Fitting a helical minibinder to a barstar domain protein

The starting design was an 86-residue minibinder that lay against a barstar (barnase inhibitor) domain-containing protein from Bacteroidota. Every structure and outcome described here is a model prediction, not an experimental result.

Target sequence: MTILNSTNNQDFPFEWVNLDFFPDSKGSRYEIYLNKNNNLLEDLLQMFRSLFQSVDNNIKIYNYSWWDFCLDTWDIENDDYNYELTGKSNESKAYLKMLQSSFIEKDYSGICTCNDWNKFLPLVLTCILTHQAPYSPLFFNTEEDFFFYFHHTGSIGFYHNSERTSVKKIMSIAEREYRIVAYPPPC

Starting binder sequence: MLSARKKFNSLSGDEKKKVYLHMKFYSLRYRYLKLEASSEENDEEKEKIIDELKKLADLIVKYGLSDDLEEIVEILKEVFGIDLNA

Here is the predicted structure of the unmutated complex.
């Protein structure tokens, strides 16, 4: 079983989301911060499990370009992309090997499903936290009408358009276990 | 630049170079600080990162981005001893 499966669906499904500028989206916007940041990777992995593990089999991942995720794939001097592993950081190599072993096409833009969060998340978060990747993929649940992404500073951006059962549970855990901030801030 | 709203490969020109150099700098700085916190001997690895920071500084000058990346230029000089004007 591969870590990822491409779905061949290239569209992010939420019409209420402005992919160019998230604050212009409909729905509710929050940032969920770690209370401590001694080990960002482990702390973010724990936050994912705490908030989302009960619904993670229904979480899909969107990326505009799966193979261009790491900065090491862009040759700034020639303005060209290079996916050869030689000379890349260990973090980028591990991520690209995951794409190879999951048979993700190099030009694929769109949605993947994840079969092994325990292997996928450390690879992606390591790239984000070490600044090998300029952005996070988007994680979303169509049925529960929410999406989120990771920030390299140790937080999760969380958006939803309805207060379904899973969203209420996620928000309750976030308020109890972490520090959650609404945007715009309450008056 | 780091938000999920914008994909790196959809940028062009000076904006793409600025994002790349900004992110690359903080990647190298992160790796260097990690080595400084280690109790293991790692002088060779630190020297390799310094060499990469010097190459980064050269690219900032080559693309005329010193003013756009002023904070990074200051850190290179004051923390790493790499003066883009030398």
């Amino acid at each position: 079983m591969t870590i990822l499966n491409s779905t061949n669906n290239q569209d992010f499904p939420f019409e209420w989301v402005n992919l160019d500028f998230f604050p212009d989206s409909k729905g509710s916007r929050y940032e969920i911060y770690l209370n401590k940041n001694n080990n960002l990777l482990e702390d973010l992995l724990q936050m994912f499990r705490s908030l989302f593990q009960s619904v993670d089999n229904n979480i899909k991942i969107y990326n505009y370009s799966w193979w261009d995720f790491c900065l090491d794939t862009w040759d700034i001097e020639n303005d060209d992309y290079n996916y050869e592993l030689t000379g890349k950081s260990n973090e980028s190599k591990a991520y690209l090997k995951m794409l190879q072993s999951s048979f993700i096409e190099k030009d694929y833009s769109g949605i993947c499903t994840c079969n092994d969060w325990n292997k996928f998340l450390p690879l992606v978060l390591t790239c984000i936290l070490t600044h090998q990747a300029p952005y996070s993929p988007l994680f979303f649940n169509t049925e529960e009408d929410f999406f989120f992404y990771f920030h390299h500073t140790g937080s999760i951006g969380f958006y939803h358009n309805s207060e379904r059962t899973s969203v209420k549970k996620i928000m309750s855990i976030a308020e109890r276990e972490y520090r959650i901030v609404a945007y715009p801030p309450p008056c | 630049m780091l938000s999920a709203r914008k994909k790196f490969n959809s940028l062009s020109g000076d904006e793409k170079k600025k994002v790349y150099l900004h992110m690359k700098f903080y990647s190298l700085r992160y790796r260097y600080l990690k080595l400084e916190a280690s109790s293991e001997e790692n002088d060779e690895e630190k020297e390799k990162i310094i060499d990469e920071l010097k190459k980064l500084a050269d690219l900032i000058v080559k693309y005329g981005l010193s003013d756009d990346l002023e904070e990074i230029v200051e850190i290179l000089k004051e923390v790493f001893g790499i003066d883009l004007n030398a």

The binder's first helix faced the target's F22, Y64, D68 and Y135. Its second crossed the target's hydrophobic L71, W74 and I76, formed a salt bridge with D72 and continued to T130, H131 and Q132. Its third reached the target's I76 and E77. All replacements were made in the binder, each on the working design, meaning the best one so far.

The first variant was K16Q+Y20F+Y63P. K16 had touched the target's W74 and hydrogen-bonded to Y81, Y20 had covered L71, W74 and I76, and Y63 had rested on I76. Think of this set as a large predicted downgrade to binding. No reliable pose emerged. Proline may have disrupted the third helix, though its effect could not be separated from the others.

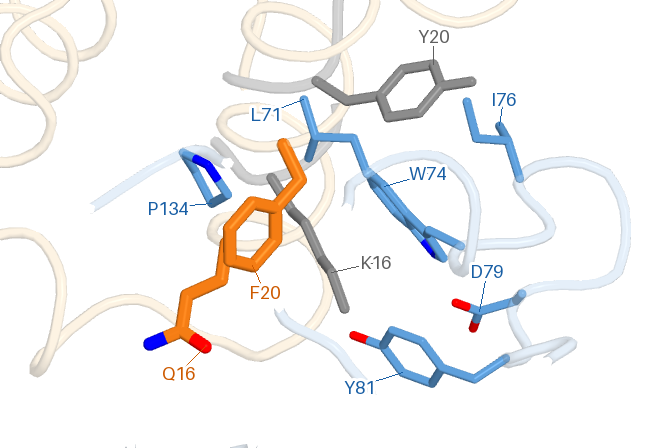
Y20F and K16Q near the target's L71, W74, I76 and Y81, with old side chains gray, new ones orange and target residues blue. The close-ups each come from a single predicted structure, whose polar contacts are dashed; some don't hold up in repeat predictions, and the text doesn't count them.

L59Y replaced a leucine that lay against the target's E77. With it, the modelled association seemed to improve. Tyrosine touched both I76 and E77 and hydrogen-bonded to the latter, probably because its ring offered more surface and its hydroxyl suited the carboxylate. L59Y entered the working design.

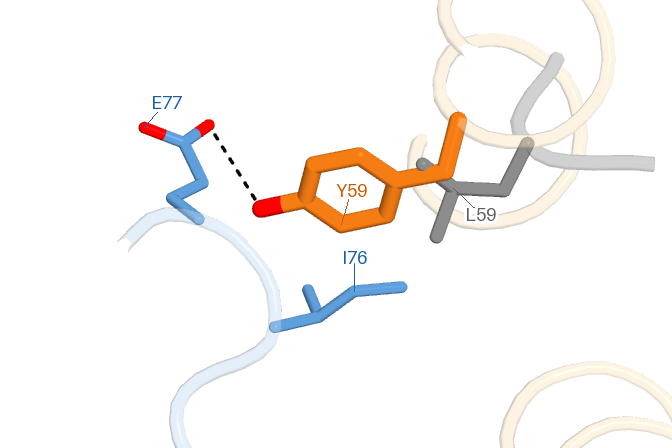
L59Y beside the target's I76 and E77.

Y63E changed the tyrosine resting on the target's I76. This variant's affinity was estimated to be far lower than that of the working design, and its placement was uncertain. Glutamate likely made a poor cover for isoleucine and brought negative charge near the target's E77.

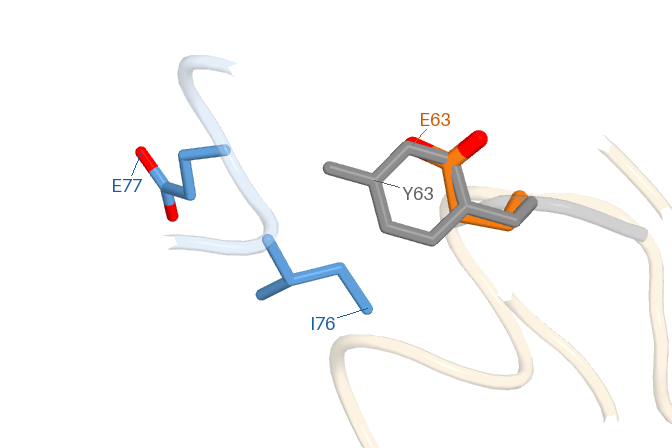
Y63E, laid onto the earlier pose, beside the target's I76 and E77.

N9D altered an asparagine that hydrogen-bonded to the target's D68. Think of it as a downgrade to predicted binding. D9 bonded to the target's Y81 instead, while the binder's K16 left Y81 for a salt bridge with D79. In this background, an acid near D68 may have cost more than the rearrangement returned.

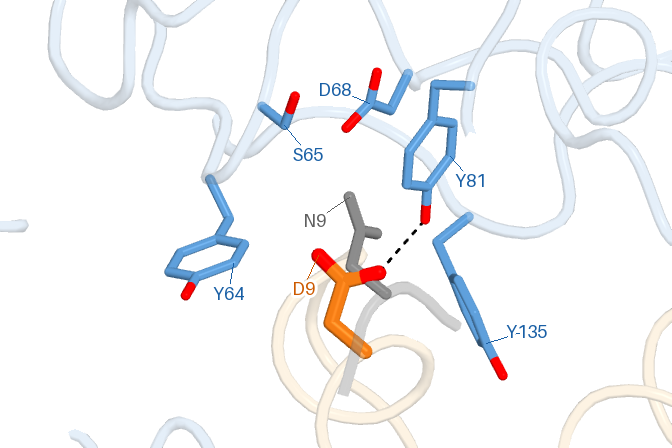
N9D among the target's Y64, D68 and Y81.

N9R+L21K+Y30W changed that same asparagine, along with residues touching the target's I76 and T130, respectively. With these replacements, the computed association seemed to deteriorate sharply. No dependable pose was found, so contacts could not explain the loss.

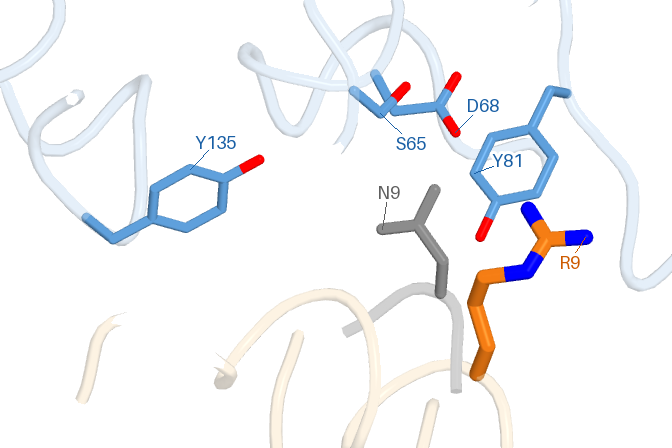
N9R near the target's S65, D68 and Y81.

In A4S+M23Y+Y26L, the alanine had touched the target's F22, the methionine had lain on L71 and P134, and the tyrosine had lacked a stable partner. The variant's affinity was estimated to be higher than the working design's. S4 made no lasting contact, Y23 kept the methionine's partners, and L26 settled against the target's H131. A better fit around H131 and P134 was plausible, but no single replacement could be credited. All three were carried forward.

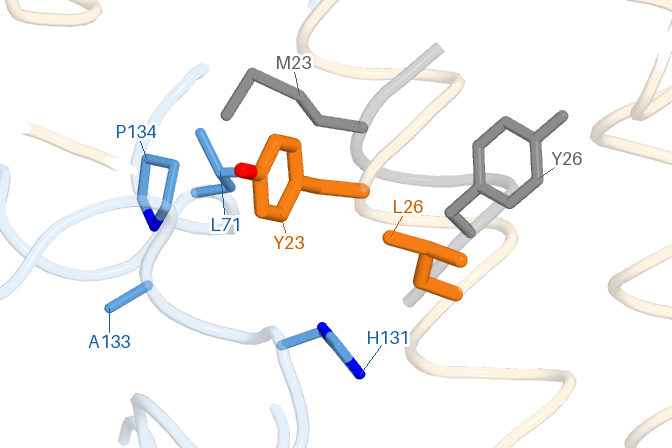
M23Y and Y26L beside the target's L71, H131 and P134.

L2E+Y23S+L26Y changed a leucine that grazed the target's P134 and Y135, the tyrosine on L71 and P134, and the leucine on H131. Think of the combination as a major downgrade to modelled binding. The binder shifted. E2 met the target's Y135 and made a backbone hydrogen bond to Y149, and Y26 still reached H131, but S23 only brushed its neighbors. Serine may have been too small to fill that hydrophobic space.

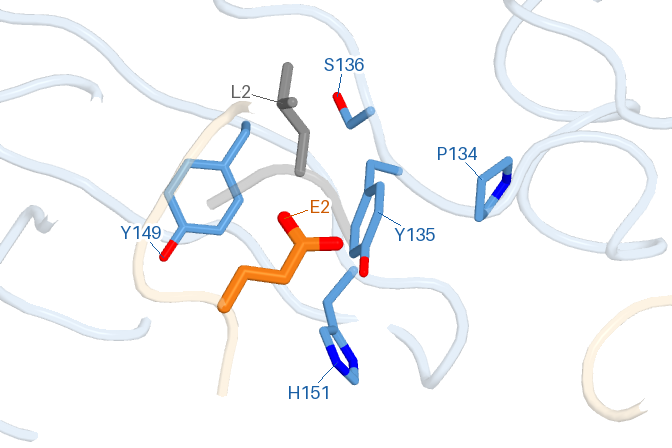
L2E, with the two binders superimposed, near the target's P134, Y135 and Y149.

In K7R+L26E+Y59F, the lysine had no regular partner, the leucine sat on the target's H131, and the tyrosine touched I76 and bonded to E77. With this set, the predicted association seemed to weaken greatly. R7 skimmed the target's D20, E26 stayed on H131, and F59 kept I76 but lost E77. The missing hydroxyl may have mattered, as may the added acid.

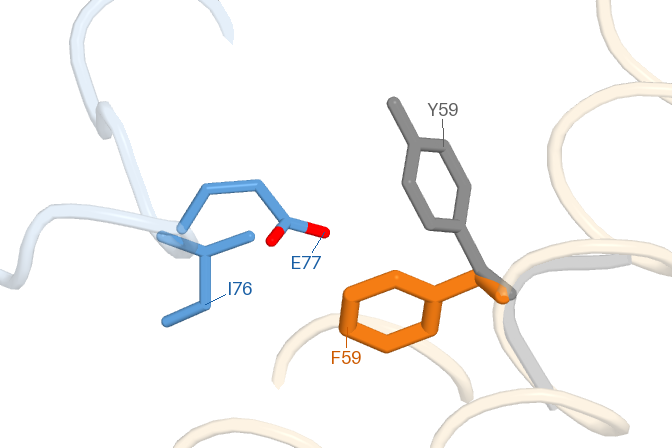
Y59F beside the target's I76 and E77.

K16Y+Y20L+Y63F revisited the lysine on the target's W74 and Y81, the tyrosine spanning L71, W74 and I76, and the tyrosine on I76. Affinity was estimated to fall well below that of the working design. In a shifted pose, Y16 bonded to Y81, L20 retained only W74, and F63 had no consistent contact. The binder's F8 also left L71 and W74, suggesting that coverage of the whole hydrophobic patch had suffered.

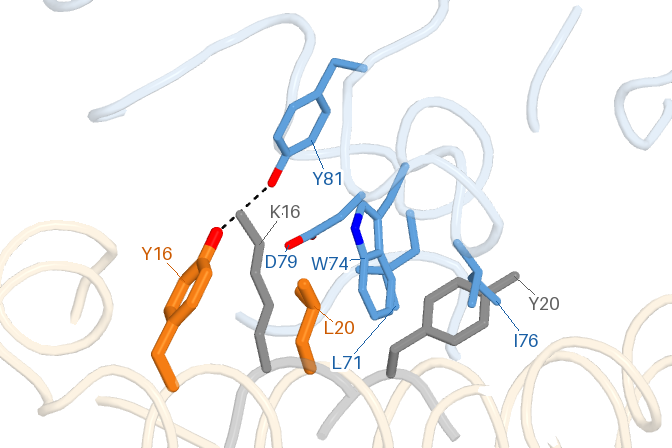
Y20L and K16Y near the target's L71, W74, I76 and Y81.

L2V+F8H+Y63H replaced residues that, in turn, grazed the target's P134 and Y135, covered L71 and W74, and rested on I76. Think of it as a steep downgrade to expected binding. The binder took a different pose, with V2 unengaged and H8 and H63 just reaching the target's L19 and D79, respectively. The smaller, more polar histidines probably anchored it less well.

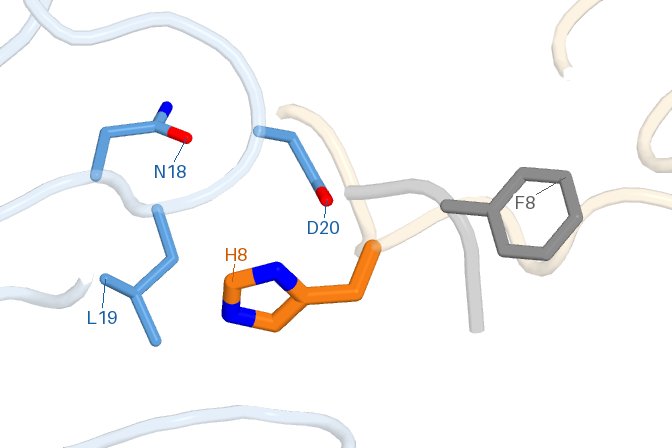
F8H, with the two binders superimposed, near the target's N18, L19 and D20.

In R5Y+F8L+K17E, the arginine had lightly touched the target's P134, the phenylalanine had covered L71 and W74, and the lysine had lain on I76. With these changes, the modelled association seemed to deteriorate markedly. The pose moved, and Y5 nestled among the target's L19, F22, Y62, Y64 and L138. E17 kept I76, but L8 only grazed P134, and the binder lost its hydrogen bonds to T130 and E77. The new contacts apparently could not repay those surrendered.

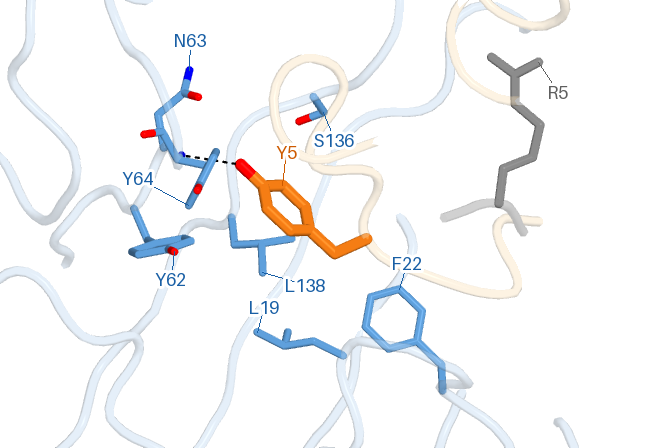
R5Y, with the two binders superimposed, among the target's L19, F22, Y62 and Y64.

K18R exchanged a lysine that had no steady contact with the target. The variant's affinity was estimated to be close to the working design's. Arginine also found no partner, as might be expected of a like-charged swap outside the interface, and it was not kept.

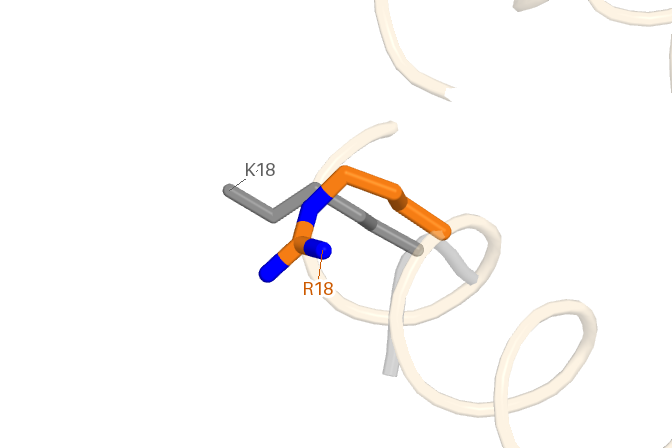
K18R, with no target residue close enough to draw.

L2I+F8Y+L26F changed the leucine near the target's P134 and Y135, the phenylalanine on L71 and W74, and the leucine on H131. Think of this trio as a predicted downgrade to binding. I2 made no stable contact, Y8 lay on P134 and Y135 instead, and F26 scarcely met H131. Leaving L71 and W74 may have contributed, even though position 8 remained aromatic.

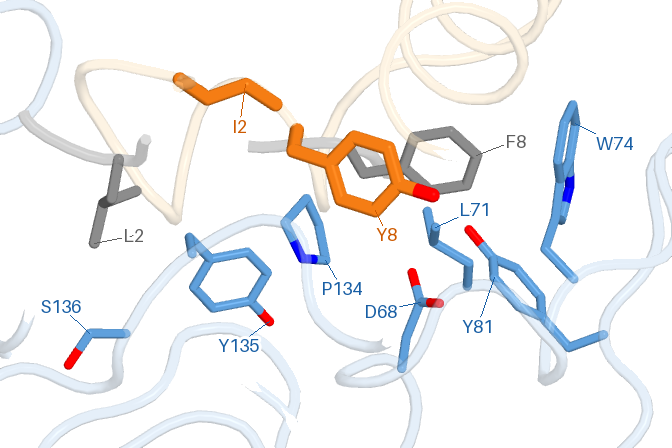
F8Y and L2I near the target's L71, W74, P134 and Y135.

In M1L+L2V+L26G, the methionine had lain among the target's P134, Y135, S136, H151 and H152, with L2 at the edge of that site and L26 on H131. With this set, the computed association seemed to worsen considerably. L1 lost its hold, while V2 and G26 made only faint contacts. Methionine's flexible reach may have been missed, and glycine may have loosened the second helix.

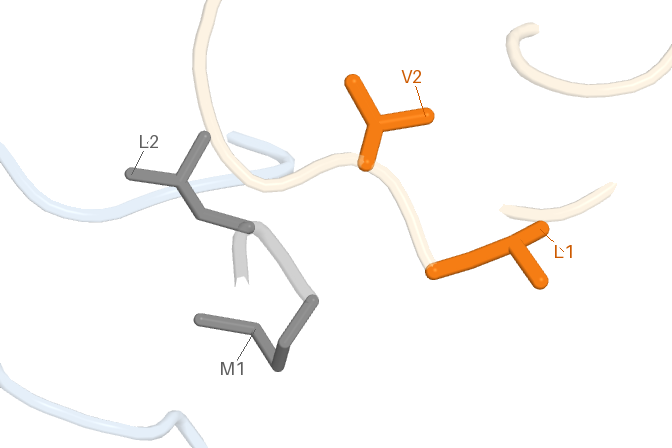
M1L and L2V, with the two binders superimposed and no target residue close enough to draw.

In R5K+N9D+R31H, R5 had grazed the target's P134, N9 by then bonded to Y81, and R31 had no lasting partner. This variant's affinity was estimated to exceed that of the working design. K5 lay among the target's Y64, S65 and Y135, with a salt bridge to D68 and a hydrogen bond to Y81. D9 kept the bond to Y81, and H31 touched T130 and bonded to E91. N9D alone had lowered predicted binding, so K5 may have offset its charge, or the other replacements may simply have outweighed it. All three were kept.

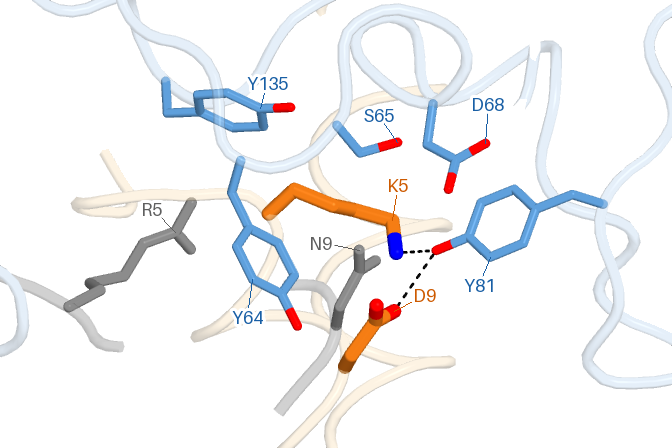
R5K and N9D, with the two binders superimposed, among the target's Y64, D68, Y81 and Y135.

That variant was the best overall. It carried A4S+R5K+N9D+M23Y+Y26L+R31H+L59Y, had a confidently modelled interface, and was predicted to bind far better than the starting design.

Final binder sequence: MLSSKKKFDSLSGDEKKKVYLHYKFLSLRYHYLKLEASSEENDEEKEKIIDELKKLADYIVKYGLSDDLEEIVEILKEVFGIDLNA

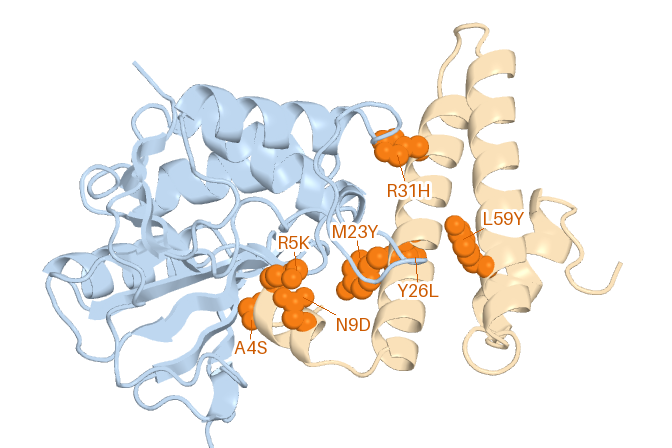
The final complex, with the target pale blue, the binder pale orange and side chains that differ from the start as orange spheres.

The predictions favored large, mostly aromatic side chains over the target's L71, W74, I76 and P134, supplied by the binder's F8, Y20, Y23 and Y63. They also favored tyrosine at 59, with its ring on the target's I76 and its hydroxyl available to E77. The best design placed leucine at 26 against the target's H131 and methionine at 1 beside Y135 and H151. Around this core, the binder's K5, K16 and K24 paired with the target's D68, D79 and D72, respectively, while its S27 and H31 hydrogen-bonded to Q132 and E91.

The models disfavored an acid at binder position 63, and aspartate at 9 when introduced alone. Variants that put smaller or more polar residues on the hydrophobic patch also fared poorly, often with a displaced or uncertain pose. Most of that evidence came from combined replacements, so it supported preserving the patch as a whole more firmly than any one choice of side chain.